Q: The target is a bacterial DUF5615 domain-containing protein with this sequence: MRLLLDECVPARLARALDGHEVRTVVQMGWSGVKNGQLLALAGGDFDALITVDQNLRYQRHEASLPLVVIVLEAHSNQLTALLRLVPELQATLAELGPRRFLRIPSAR

The starting design is a 66-residue minibinder: SIIERVGARLSAEQRRRYEKIVRNAPFIRIYGFSEAMFNRAMFSMFRRRLPVLSDEDIREVVRALN

Folding the sequences together gives this model.
């Protein structure tokens, strides 16, 4: 899959996402682009946006998202904390259902 | 339409990329891009993802999507 890492996601996380083409917002030249405009730009080029912005709320507007949005929810946004989520993230990417807005870890 | 004619000249893989970009145009328009920014974003995306297309073909397609 083609994955876009949001600006606040540590770029080195890409090294842990085997089997995907991973790009960062910085690599695309989209630094500082607002969330709505970022989604619009990404929707033509990427299959999913990976973000750490836990304040995002798309549950009511999920069908209108131009690509899958995945929120990583760890105790910190440092690489080591996010790496613990990679096994579930990879499992989710391998078997995407119909949902276009996801949180990891998934709610139970 | 020009969108359909250009798409018909592409391989199956190229056409999937092309159609993804085409389907995304309404989202770019909704999120407050100016006409100039819309044209620049769409042109850049086609050129990056579909280098087989000439600049003239891209301009015609972007004009039709605007």
């Amino acid at each position: 899959m083609r994955l876009l890492l949001d600006e606040c996601v540590p770029a080195r996380l890409a090294r842990a996402l085997d089997g995907h083409e991973v790009r960062t917002v910085v690599q695309m030249g989209w630094s500082g682009v607002k969330n709505g405009q970022l989604l619009a730009l990404a929707g033509g080029d990427f299959d999913a946006l990976i973000t750490v912005d836990q304040n995002l709320r798309y549950q009511r507007h999920e069908a209108s998202l131009p690509l899958v949005v995945i929120v990583l929810e760890a105790h910190s946004n440092q690489l080591t904390a996010l790496l613990r989520l990679v096994p579930e993230l990879q499992a989710t990417l391998a078997e995407l259902g119909p949902r276009r807005f996801l949180r990891i870890p998934s709610a139970r | 339409s020009i969108i359909e004619r250009v798409g018909a000249r592409l391989s199956a893989e190229q056409r999937r990329r092309y159609e993804k970009i085409v389907r995304n145009a309404p989202f770019i328009r909704i999120y407050g891009f100016s006409e100039a920014m819309f044209n620049r974003a769409m042109f850049s995306m086609f050129r990056r993802r579909l280098p087989v297309l000439s600049d003239e073909d891209i301009r015609e397609v972007v004009r039709a999507l605007n």

How does it sit on the target?

A: All the structures and binding outcomes here are computational estimates, and none has been measured. The binder's helix 2 lays K20, N24, F27, I28 and Y31 along a surface that includes the small target residues G36, A40, G43 and G44. Binder F33, in a loop, rests against target Q37 and L41. From helix 3, M45 covers target L41 and G44, while R48 and R49 form salt bridges with target D45. Each mutant is compared with its parent, the best design up to that point.

Q: What does R49W do in helix 3?

A: Predicted binding is reduced. R49 pairs with target D45, although it also lies near the like-charged target R2. Tryptophan removes both the repulsion and the salt bridge, and adds a bulky ring. The mutant has no reliable pose, so it is only an inference that the salt bridge matters more.

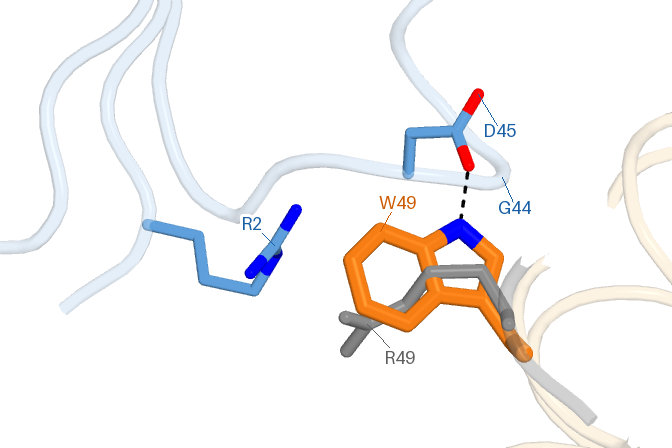
R49W is shown with the old side chain in gray, the new one in orange, and target R2, G44 and D45 in blue. The close-ups each come from a single predicted structure, whose polar contacts are dashed; the description keeps to bonds found in a majority of the models.

Q: What about K20R with I28V, both in helix 2?

A: This mutant ranks lower. K20 hydrogen-bonds to the backbone of target G43 and F46, and I28 rests on target A40. Arginine keeps the charge with a broader tip, while valine trims the hydrophobic side chain. Their placement is uncertain, and either could be responsible.

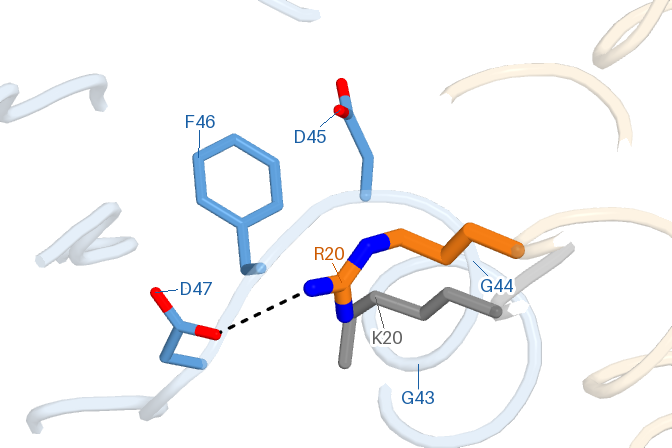
K20R is shown beside the target stretch from G43 to D47.

Q: And N24Q, in the same helix?

A: It reduces predicted binding. N24 hydrogen-bonds to the backbone of target A40 and fits against target G43 and G44. Glutamine carries the same amide one carbon farther out, which may overshoot such a close surface, though no dependable pose confirms this.

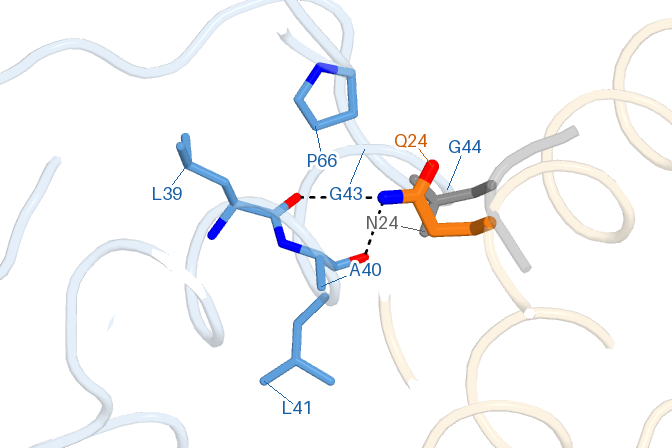
N24Q appears with target residues including A40, G43 and G44.

Q: How does F27M fare together with I28T?

A: The pair ranks lower and cannot be placed with confidence. In the parent, F27 lies against target A40, S64 and P66, with I28 also on A40. Exchanging a ring for a flexible chain and isoleucine for a polar residue plausibly weakens this hydrophobic patch, but the effects cannot be separated.

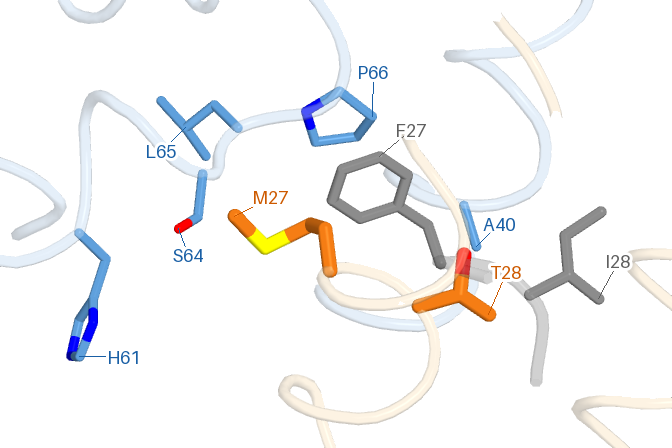
F27M and I28T are drawn near target A40, S64, L65 and P66.

Q: What happens with K20T?

A: Predicted binding is reduced. Threonine is short and uncharged, so it probably cannot reach the backbone of target G43 and F46 as lysine does. How this mutant would sit is unresolved.

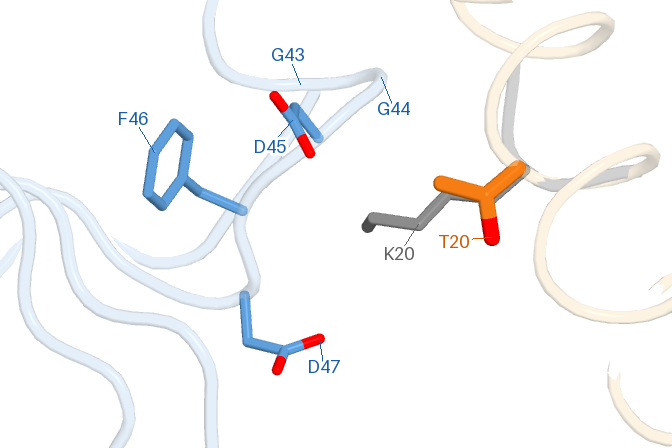
K20T is laid onto the parent's pose beside target G43 through D47.

Q: And if K20R is combined with N24K?

A: That ranks lower, with no trustworthy pose. Both parent residues hydrogen-bond to the target backbone and lie against target G44. Two long, positive side chains one helical turn apart may crowd this spot or repel each other.

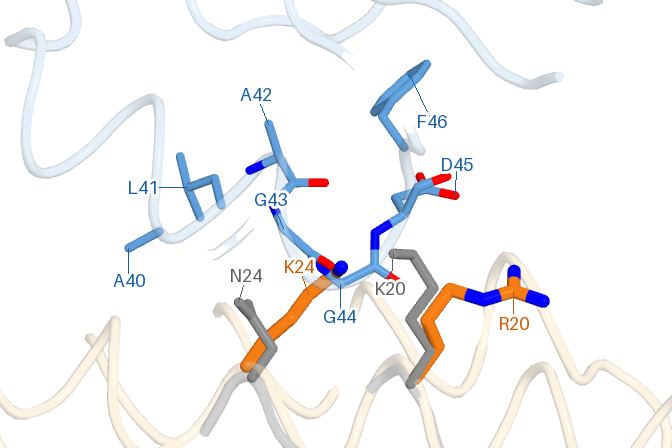
N24K and K20R are overlaid on the parent's pose near target A40 through F46.

Q: What do S44D and M45Q do in helix 3?

A: Predicted binding is improved, and this mutant becomes the parent. Binder position 44 makes no consistent target contact as either serine or aspartate. M45 lies against target L41 and G44, whereas Q45 only grazes those two and A40. The contacts do not explain the gain, and neither mutation can be credited alone.

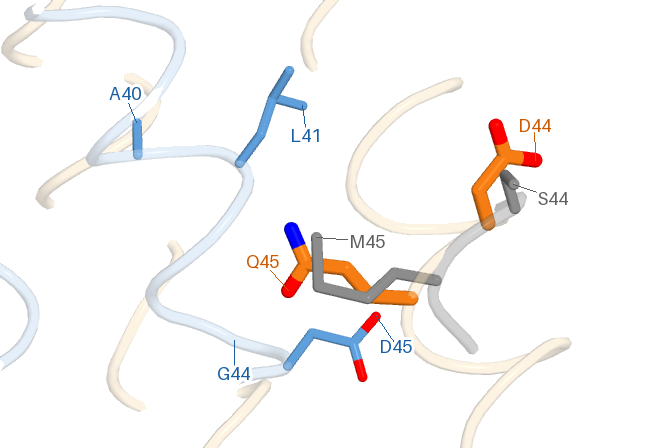
M45Q and S44D are shown with target A40, L41, G44 and D45.

Q: How does N24S do on that parent?

A: It ranks lower. Serine can form hydrogen bonds, but it may be too short to reach the backbone of target A40 while covering target G43 and G44. The pose is uncertain, though this result and N24Q together suggest that asparagine's length suits the site.

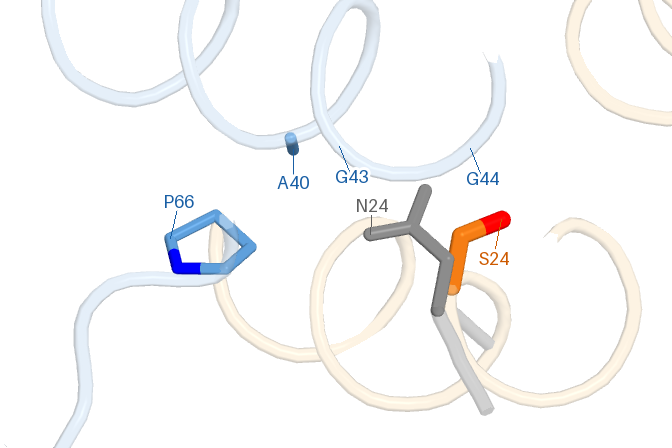
N24S is drawn with target A40, G43, G44 and P66.

Q: What about R48Q, in helix 3?

A: Predicted binding is sharply reduced, and no reliable pose emerges. R48 leans on target M28 and forms a salt bridge with target D45. Glutamine is shorter and neutral, so the loss of charge pairing, perhaps along with reach, is the likely cause.

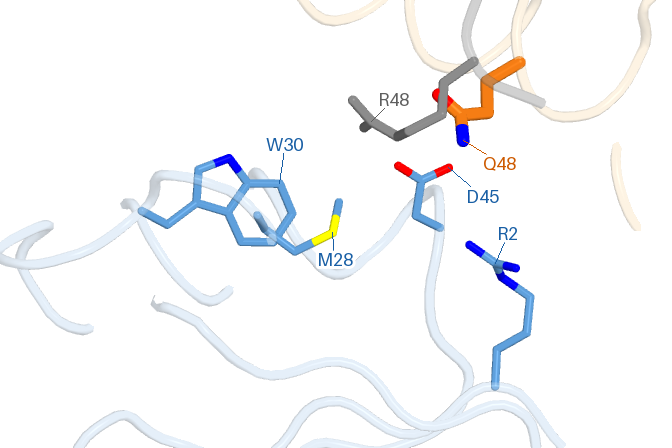
R48Q appears among target R2, M28, W30 and D45.

Q: Back in helix 2, what does I28A do?

A: The mutant ranks lower. Alanine removes most of the side chain that meets target A40. This may leave a gap in the hydrophobic contact, although the modelled complex is too uncertain to show one.

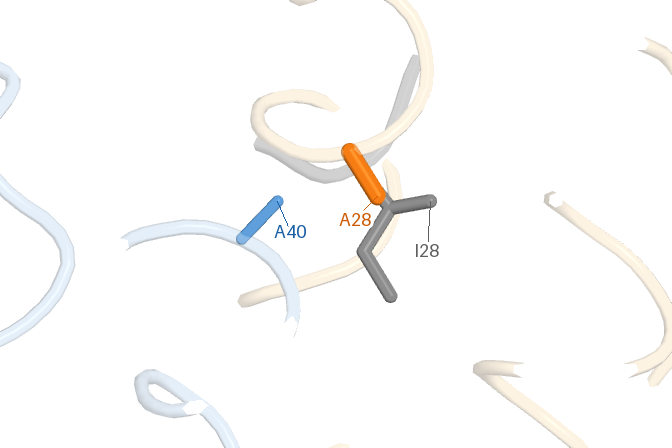
I28A is shown next to target A40.

Q: And I28F?

A: Predicted binding is greatly improved, so I28F joins S44D and M45Q in the parent. Where isoleucine touches only target A40, phenylalanine spans A40 and L41. Elsewhere, binder Y31 gains contact with target L39, and binder Q45 gains a hydrogen bond to the backbone of target L41. The larger ring seems to fill out the hydrophobic patch and help both helices settle.

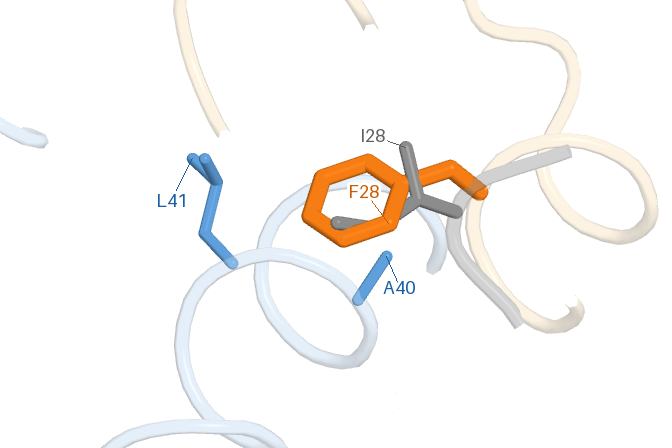
I28F is shown next to target A40 and L41.

Q: What comes of F28Q with Y31Q?

A: This mutant ranks far lower. Q28 hydrogen-bonds to the backbone of target A40 but loses target L41. Q31 still touches target G36 and A40, but lacks tyrosine's contact with target L39 and its hydrogen bond to the backbone of target S64. Binder F27 also shifts from target S64 and L65 toward L39 and A40. A new hydrogen bond apparently cannot make up for the surface the two rings cover.

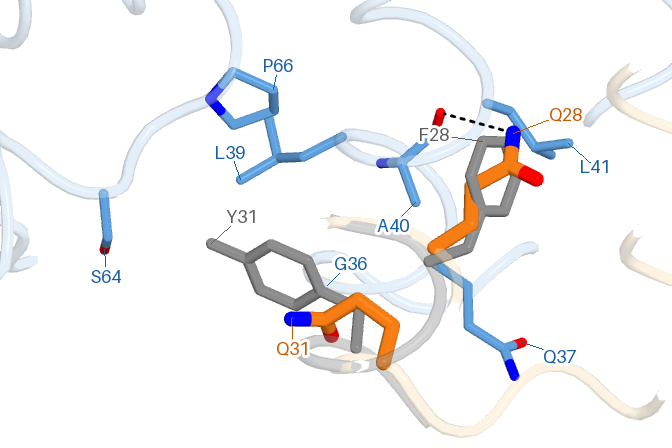
Y31Q and F28Q are drawn with target residues including G36, L39, A40, L41 and S64.

Q: How does F33Y fare in the loop?

A: It strongly reduces predicted binding. F33 sits against target Q37, A40 and L41. Tyrosine keeps Q37 and L41 and adds a hydrogen bond to the Q37 backbone, but loses A40. Accommodating the hydroxyl may pull the ring out of its hydrophobic seat.

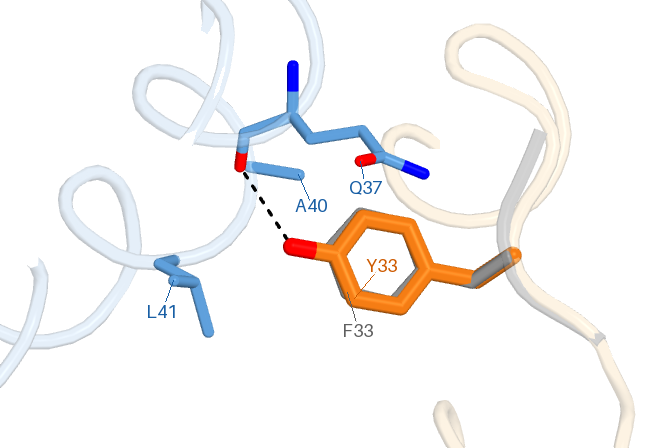
F33Y appears beside target Q37, A40 and L41.

Q: What about K20H with F28L?

A: The pair ranks far lower. In this parent, K20 touches target G44, hydrogen-bonds to the backbone of target F46 and forms a salt bridge with target D47. Histidine offers only a hydrogen bond to the backbone of target G43. L28 keeps target A40 but loses L41, and binder R49 loses its salt bridge with target D45. Weaker charge pairing and thinner packing may both contribute.

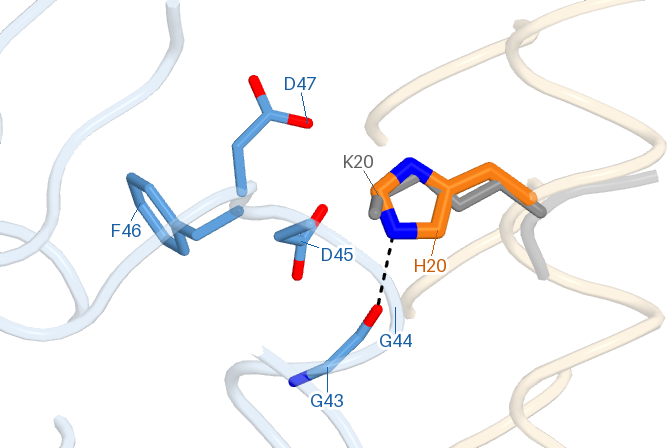
K20H is drawn along target G43 through D47.

Q: What does R49K do?

A: Predicted binding is essentially unchanged, and the parent keeps R49. Like arginine, lysine forms a salt bridge with target D45 and lies near target R2, though it no longer packs against R2. Taken with R49W, this suggests that positive charge matters more here than arginine's particular shape.

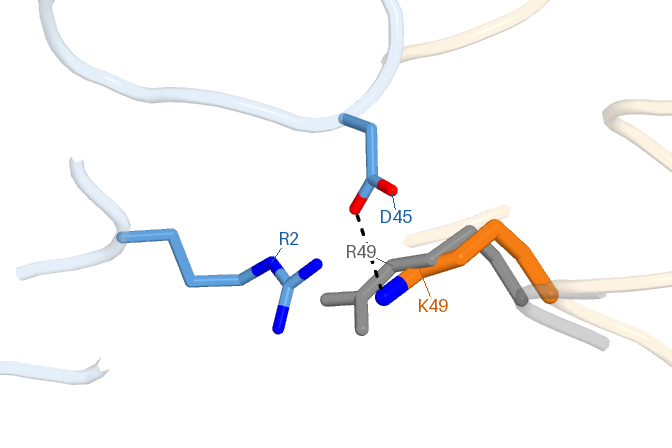
R49K is shown with target R2 and D45.

Q: And N24T together with Q45L?

A: The mutant ranks about level with the parent and is not carried forward. T24 hydrogen-bonds to the target backbone at G44 instead of A40, and loses contact with target G43. L45 gives up the hydrogen bond to target L41 and lies against target G44 and D45. Both mutations may be tolerated, or one may offset the other.

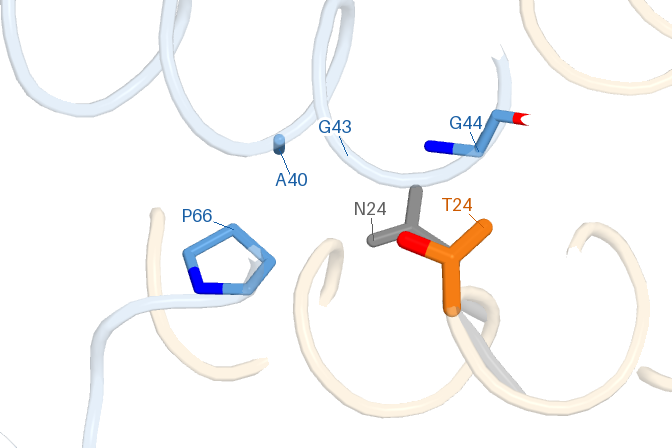
N24T appears with target A40, G43, G44 and P66.

Q: What happens with Y31L?

A: Predicted binding is greatly reduced, and the mutant's placement is unclear. Y31 covers target G36, L39 and A40 while hydrogen-bonding to the backbone of target S64. Leucine has neither the ring nor the hydroxyl, so hydrophobic character alone appears insufficient.

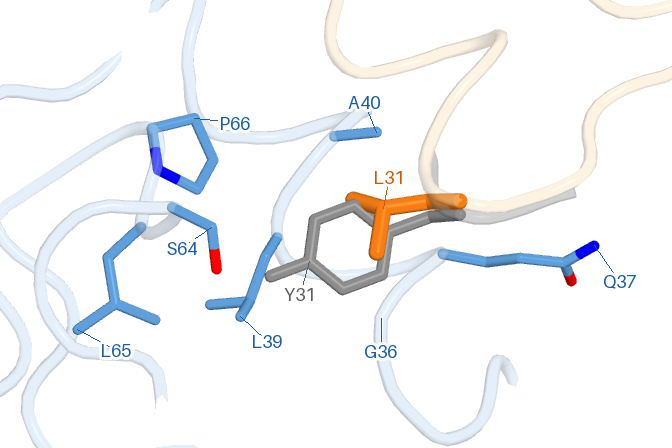
Y31L is drawn with target residues including G36, L39, A40 and S64.

Q: How about F27I with R49E?

A: That ranks far lower, without a dependable pose. F27 lies along target S64, L65 and P66, which a smaller, branched isoleucine may cover poorly. Glutamate at binder position 49 could attract target R2, but it replaces the salt bridge to target D45 with a likely repulsion. Neither mutation is isolated here.

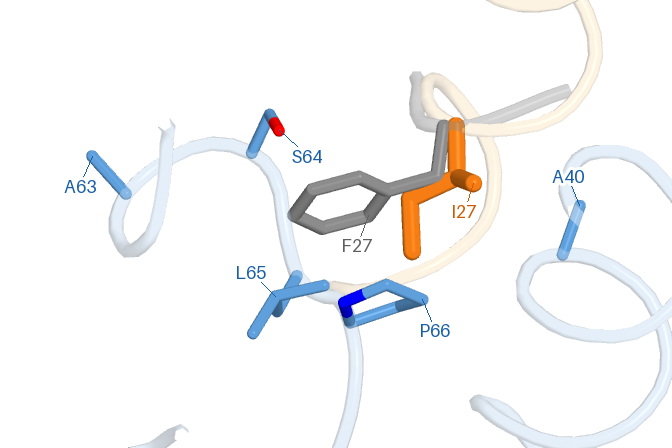
F27I is laid onto the parent's pose near target A40 and A63 through P66.

Q: Which design is best overall?

A: The one carrying I28F, S44D and M45Q, which ranks far higher than the start and has a confidently predicted interface. Its sequence is: SIIERVGARLSAEQRRRYEKIVRNAPFFRIYGFSEAMFNRAMFDQFRRRLPVLSDEDIREVVRALN

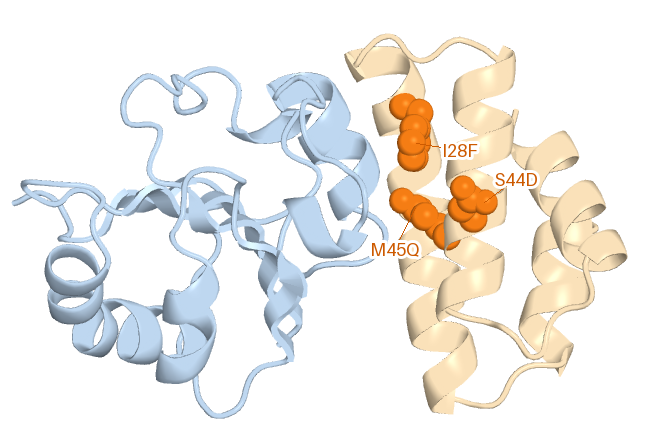
The final complex is shown with the target in pale blue, the binder in pale orange, and the side chains changed by I28F, S44D and M45Q as orange spheres.

Q: So what does this target want from a binder?

A: The predictions favor aromatic rings over the target helix around A40 and the neighboring S64 to P66 stretch, supplied by binder F27, F28, Y31 and F33. Position 28 is the clearest case: alanine ranks below isoleucine, and phenylalanine, which also reaches target L41, ranks far above it. Leucine at 31 and tyrosine at 33 are strongly disfavored, while the case for F27 rests on its contacts and on double mutants.

Around target G43 and G44, the predictions favor polar side chains of suitable length to meet the backbone, as binder K20 and N24 do. Threonine at 20 and glutamine or serine at 24 rank lower, although T24 is tolerated alongside L45. Binder D44 and Q45 are supported only as a pair.

Facing target D45, they favor positive charge, with arginine at binder position 48 and arginine or lysine at 49. The changes to avoid for predicted binding are removing those charges, shrinking the aromatic side chains, and trading hydrophobic contact for an extra hydrogen bond.